# Substitutions in a minibinder against a bacterial macro domain-containing protein

The target was a bacterial macro domain-containing protein.

Target sequence: MDIFLLDRNGGLVDLWQQYFSEDNVMPVRGFFDVFMDPYDVQCVVSPANSYGIMDGGYDGAITRYFGDGLQRCVQDHIINHYYGEQPVGTSFMVDIPGSDKKLIHTPTMRAPSAIADPLVVYRCMRTTLMCALNNRVESIVIPAFGGATGNVPYRSIAALMKEAYDQVMNPPKSLNWEYANRYLEDRFREM

Starting binder sequence: GIERVKKKLRANEEMGMSPRFLRHILRKLAEEYPGVEVDVSKETKEDLKRELRRVLEEILERLRR

Backbone model:
């Protein structure tokens, strides 16, 4: 799976370049529309909120690019499958109306606010990658989870997204308490 | 087509592209346009951006013929 990590901030993009060494993970500095016009990715990711209100920042760029029907499609899914509120750090996929592309919706927050627990960044990246892989996505553009309004430090964003990537791409062959307890001991004190 | 190549030229000017991203794009262009020589061995971002511009301009010229 080709992964494009897209943000407007050069400092964050440089940190992604530092944390990810994999040839299939490509940090890019730019605007969503400038990236999407020439480059054919199968899947986009919306880090909006628990209600699928896609009216600002990166989500607003997505809805401007694809049209207002996309927000309605996301909100209908939340109503029908999440009964009106999607839990933070969960993911679902929808078909983008009028396009051959998919959207993964992964809220970082219930409503627009600063993120108190940076662990949300890890969860959002993990669930987004799981959703993409389980749906056999071949190319995806992923934003910075916890940037902008979320106000998570850029180093924490890059480190937590890398940790999620490493866990998803290197699963254990078996599950036991030795593995599970290692995860609890160390995973977040370095973020 | 011609329009998508023009969009890639614009994107090359406006986006911050890592060497890894630039090599990825150059490899994809070499697959799509096998008659166009592409040099992914360049080491710096600046040299890879210059190569990408050269390759895109050559493709555009061939499409206009």
């Amino acid at each position: 799976m080709d992964i494009f990590l897209l943000d407007r901030n050069g400092g964050l993009v440089d940190l992604w370049q530092q944390y990810f060494s994999e040839d299939n993970v490509m940090p890019v500095r730019g605007f969503f529309d400038v990236f999407m016009d020439p480059y054919d990715v199968q899947c986009v990711v919306s880090p909006a909120n628990s209600y699928g209100i896609m009216d600002g920042g990166y989500d607003g760029a997505i809805t401007r690019y694809f049209g207002d029907g996309l927000q309605r499609c996301v909100q209908d899914h939340i109503i029908n499958h999440y009964y009106g509120e999607q839990p933070v750090g969960t993911s679902f996929m929808v078909d983008i109306p009028g396009s051959d592309k998919k959207l993964i919706h992964t809220p970082t927050m219930r409503a627009p606010s600063a993120i108190a627990d940076p662990l949300v960044v890890y969860r959002c990246m993990r669930t987004t990658l799981m959703c993409a892989l389980n749906n056999r996505v071949e190319s995806i553009v992923i934003p910075a989870f916890g940037g902008a309004t979320g106000n998570v430090p850029y180093r924490s964003i890059a480190a937590l997204m890398k940790e999620a990537y490493d866990q998803v791409m290197n699963p254990p062959k078996s599950l036991n308490w030795e593995y599970a307890n290692r995860y609890l001991e160390d995973r977040f004190r370095e973020m | 087509g011609i329009e998508r190549v023009k969009k890639k030229l614009r994107a090359n000017e406006e986006m911050g592209m890592s060497p890894r991203f630039l090599r990825h794009i150059l490899r994809k262009l070499a697959e799509e346009y096998p008659g166009v020589e592409v040099d992914v061995s360049k080491e710096t971002k600046e040299d890879l951006k210059r190569e990408l511009r050269r390759v895109l301009e050559e493709i555009l010229e061939r499409l206009r013929r």

All structures and binding outcomes reported here were predicted computationally, and none was measured experimentally.

## 1. R20P

R20P, in the binder's second helix, was predicted to be neutral. Arginine had hydrogen-bonded to the backbone of target F20, E22 and V25 and lain against S21, E22, D23 and M26. Proline kept only the contacts with D23 and M26, suggesting that those hydrogen bonds were dispensable. The starting sequence remained the working design.

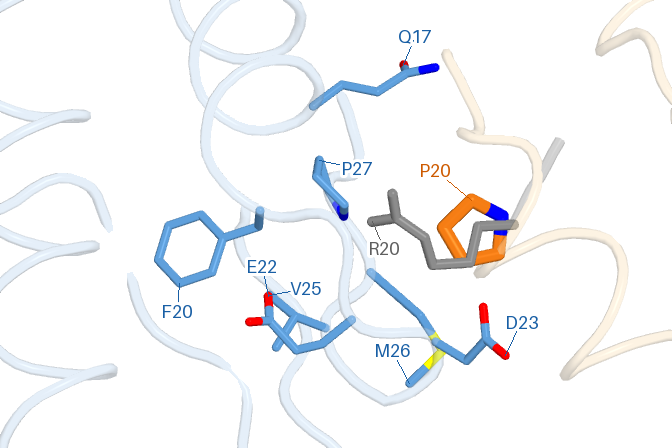
R20P is shown with the old side chain in gray, the new one in orange and target residues, including F20, E22, D23, V25 and M26, in blue. Only one of the repeated predictions is pictured each time, with dashes for its possible hydrogen bonds; a bond that most other predictions lack is treated as absent in the text.

## 2. F21I

F21I, also in the second helix, ranked worse and was dropped. Phenylalanine had rested on a hydrophobic patch formed by target F4, M26, V28, F35 and Y39. The variant could not be placed reliably, but the smaller, branched isoleucine probably could not cover this surface.

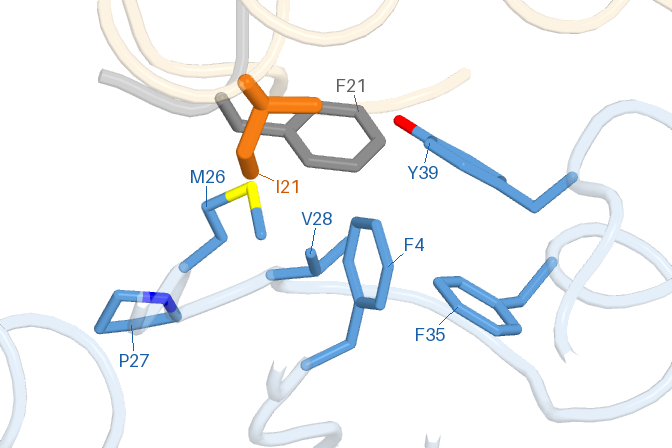
F21I is shown with target F4, M26, V28, F35 and Y39.

## 3. M15Y

Predicted binding was greatly reduced by M15Y, in the loop between the binder's first two helices. Methionine had fitted against target V28, V34, F35 and Y39. No dependable pose emerged with tyrosine, whose rigid ring and polar hydroxyl may have suited the site less than a flexible nonpolar chain. Methionine stayed.

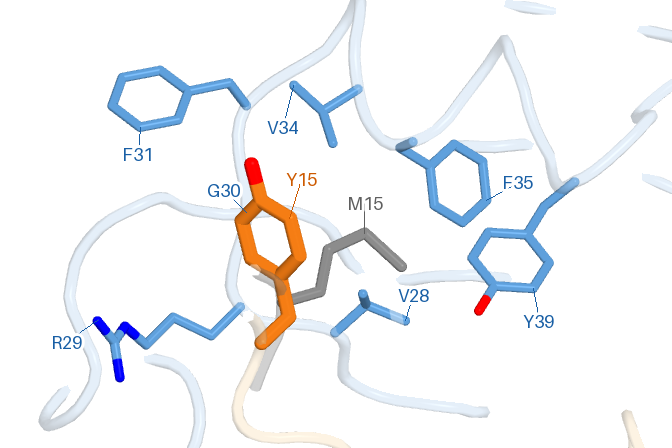
M15Y is shown with target V28, V34, F35 and Y39.

## 4. K7R and M15F

Together, K7R and M15F were expected to hurt and were not kept. Binder K7, in the first helix, had contacted target D37 and P38, but the new contacts were uncertain. A poorly fitting ring at position 15 would agree with trial 3, although K7R could also have contributed.

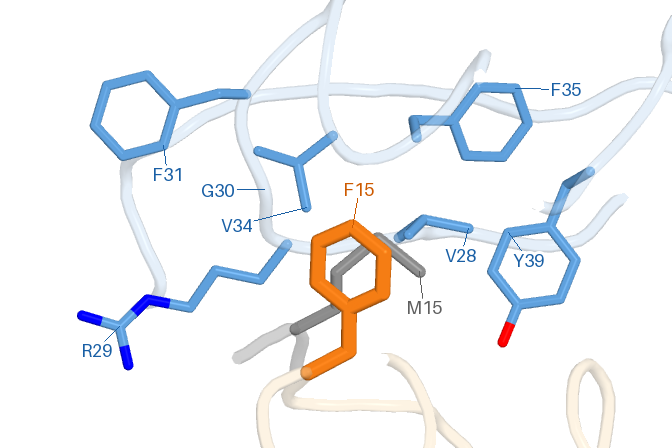
M15F is shown with target V28, V34, F35 and Y39.

## 5. K7W and F21L

K7W with F21L ranked far worse and was discarded. The complex could not be modelled with confidence. Tryptophan removed a positive charge near target D37, while leucine removed the ring that had spanned the hydrophobic patch. Either change could have caused the decline.

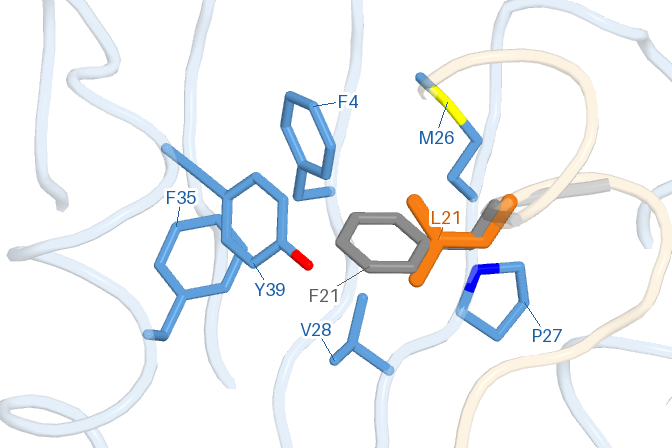
F21L is shown with target F4, M26, V28, F35 and Y39.

## 6. R4T and I25V

The pair R4T and I25V was predicted to be beneficial and entered the working design. In the binder's first helix, R4 had leaned on target P38 and hydrogen-bonded to its backbone, whereas threonine only grazed it. In the second helix, valine met target Y39 as isoleucine had. These contacts did not explain the gain, and neither substitution was tested alone.

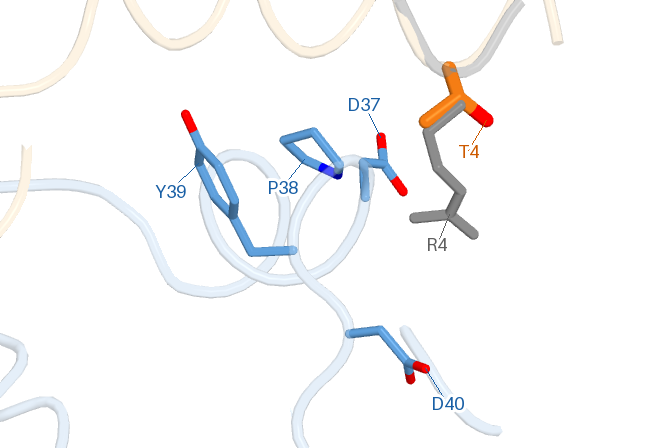
R4T is shown with target D37, P38, Y39 and D40.

## 7. K8M

K8M, in the first helix, improved predicted binding and was carried forward. Both side chains lay against target P38 and Y39. Methionine offered similar reach without a charge, which probably suited the nonpolar faces of those rings better.

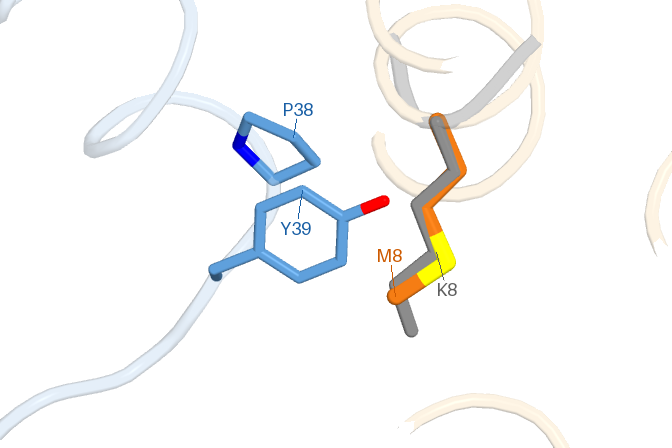
K8M is shown with target P38 and Y39.

## 8. M8L and R20E

Combining M8L with R20E was predicted to be strongly deleterious, and both were rejected. Leucine still touched target P38 but lost Y39. Glutamate traded arginine's contacts for a hydrogen bond to target Q17 and may have been repelled by the acidic E22 and D23. Either substitution could have been responsible. New contacts from binder K7 to target D37 and binder S18 to target P27 did not compensate.

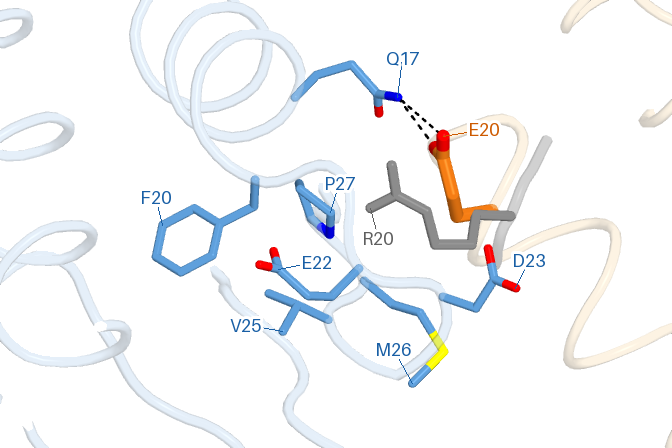
R20E is shown with target Q17, F20, E22, D23 and V25.

## 9. R10K and G16E

The variant carrying R10K and G16E ranked worse and was set aside. In the first helix, R10 had formed a salt bridge with target D37, whereas lysine made no lasting contact. In the binder's loop, glutamate preserved glycine's backbone hydrogen bond to target R29 and added packing against it. The cost may have come from the lost salt bridge or from loop strain without glycine.

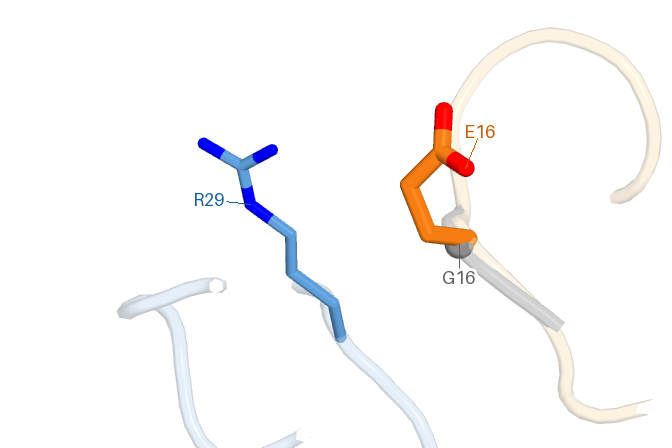
G16E is shown with target R29.

## 10. E14I

Predicted binding was essentially unchanged by E14I, in the first helix. Glutamate had only brushed target R29 and V34, while isoleucine settled against V34. This added nonpolar contact apparently offered little, and the working design kept glutamate.

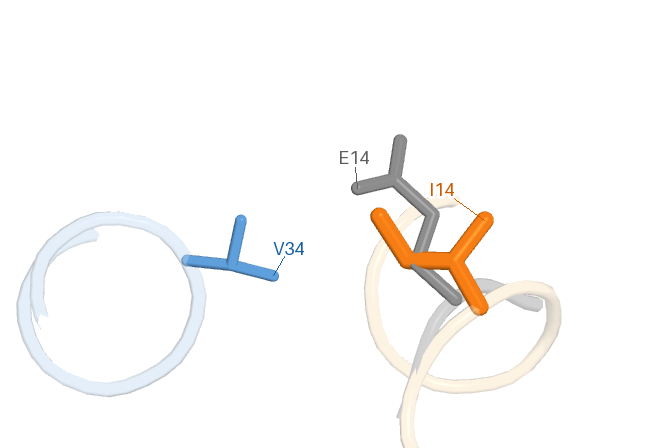
E14I is shown with target V34.

## 11. M8W and M15Y

M8W and M15Y together were expected to hurt severely, so both methionines stayed. Binder M8 had contacted target P38 and Y39, and binder M15 the hydrophobic patch, but the variant had no reliable pose. M15Y alone had been very costly in trial 3, leaving the effect of tryptophan unresolved.

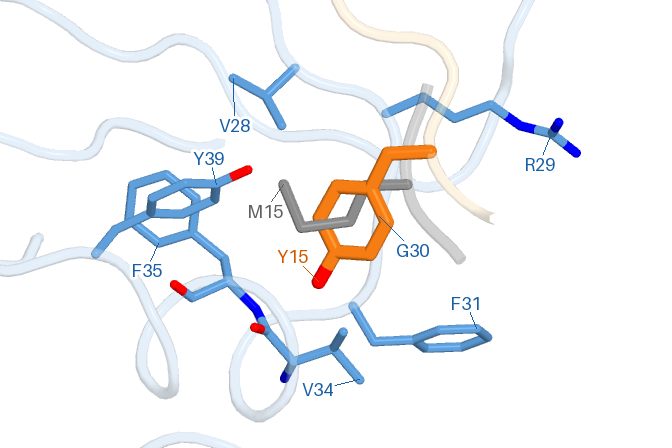
M15Y is shown with target V28, V34, F35 and Y39.

## 12. M15E

The loop substitution M15E ranked far worse and was not adopted. Glutamate formed a salt bridge with target R29 but gave up methionine's packing against V28, V34, F35 and Y39. Binder K7 also gained a salt bridge to target D37 while losing contact with P38. The charge pairs apparently could not replace the buried nonpolar surface.

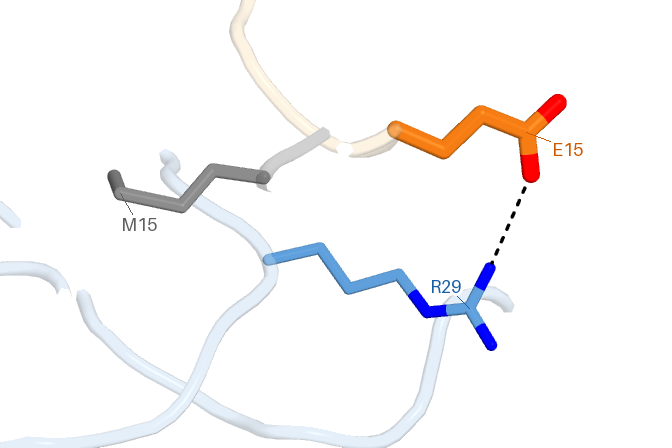
M15E is shown with target R29, with the old binder superimposed on the new pose.

## 13. H24Y

H24Y, in the second helix, was predicted to be neutral. Tyrosine rested on target F4 and M26 as histidine had, and binder S18 gained contact with target P27. Either ring seemed adequate here, and histidine was retained.

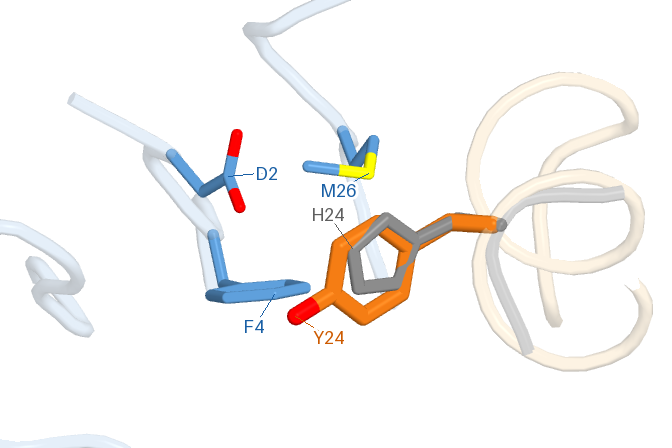
H24Y is shown with target D2, F4 and M26.

## 14. A11V

A11V, in the first helix, ranked about level with the working design and was not kept. Alanine had scarcely reached target V34, P38 and Y39, whereas the larger valine packed against V34 and P38. Binder K7 gained a salt bridge to target D37, and binder N12 a hydrogen bond to target Y39, without a clear predicted benefit.

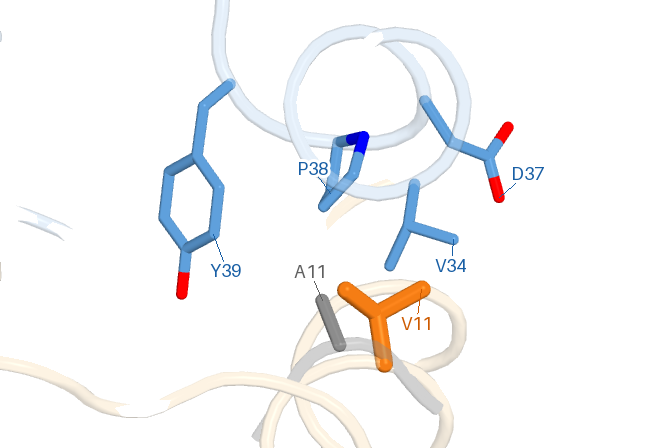
A11V is shown with target V34, D37, P38 and Y39.

## 15. R20P

R20P, now made in a design carrying T4, M8 and V25, greatly improved predicted binding and was kept. Proline lay against target M26, giving up arginine's hydrogen bonds to the backbone of F20, E22 and V25 and its contacts with S21 and D23. Elsewhere, binder K7 formed a salt bridge with target D37, binder A11 packed against target P38, and binder N12 hydrogen-bonded to target Y39.

Proline often suits the start of a helix and may have helped seat the binder. Its neutrality in trial 1 suggested that the benefit depended on the intervening substitutions. Similar first-helix contacts had appeared in trial 14, so they alone did not explain the gain.

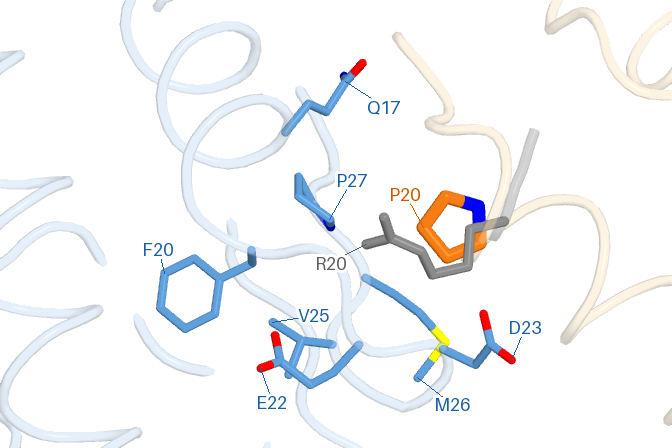
R20P is shown with target F20, E22, D23, V25 and M26.

## The best design and what the predictions favored

The best design combined R4T, K8M, R20P and I25V. It ranked far better than the start and had a confidently predicted interface.

Final binder sequence: GIETVKKMLRANEEMGMSPPFLRHVLRKLAEEYPGVEVDVSKETKEDLKRELRRVLEEILERLRR

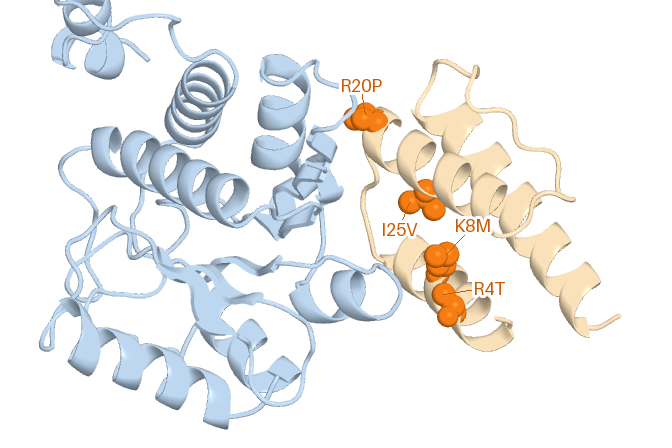
The final complex is shown with the target in pale blue, the binder in pale orange and side chains that differ from the start as orange spheres.

The predictions favored covering the target's hydrophobic patch (F4, M26, V28, V34, F35 and Y39) with a flexible methionine at binder position 15 and a phenylalanine ring at 21. They also favored methionine at 8 against target P38 and Y39 and, alongside binder T4, M8 and V25, proline at 20. Binder G16 and S18 supplied backbone hydrogen bonds to target R29 and P27, respectively, while positions 11, 14 and 24 tolerated the substitutions tried.

The predictions disfavored tyrosine or glutamate at binder position 15 and isoleucine at 21. Phenylalanine at 15, leucine at 8 or 21 and glutamate at 16 or 20 were also suspect, though tested only in pairs. Overall, a close nonpolar fit appeared to matter more than added salt bridges.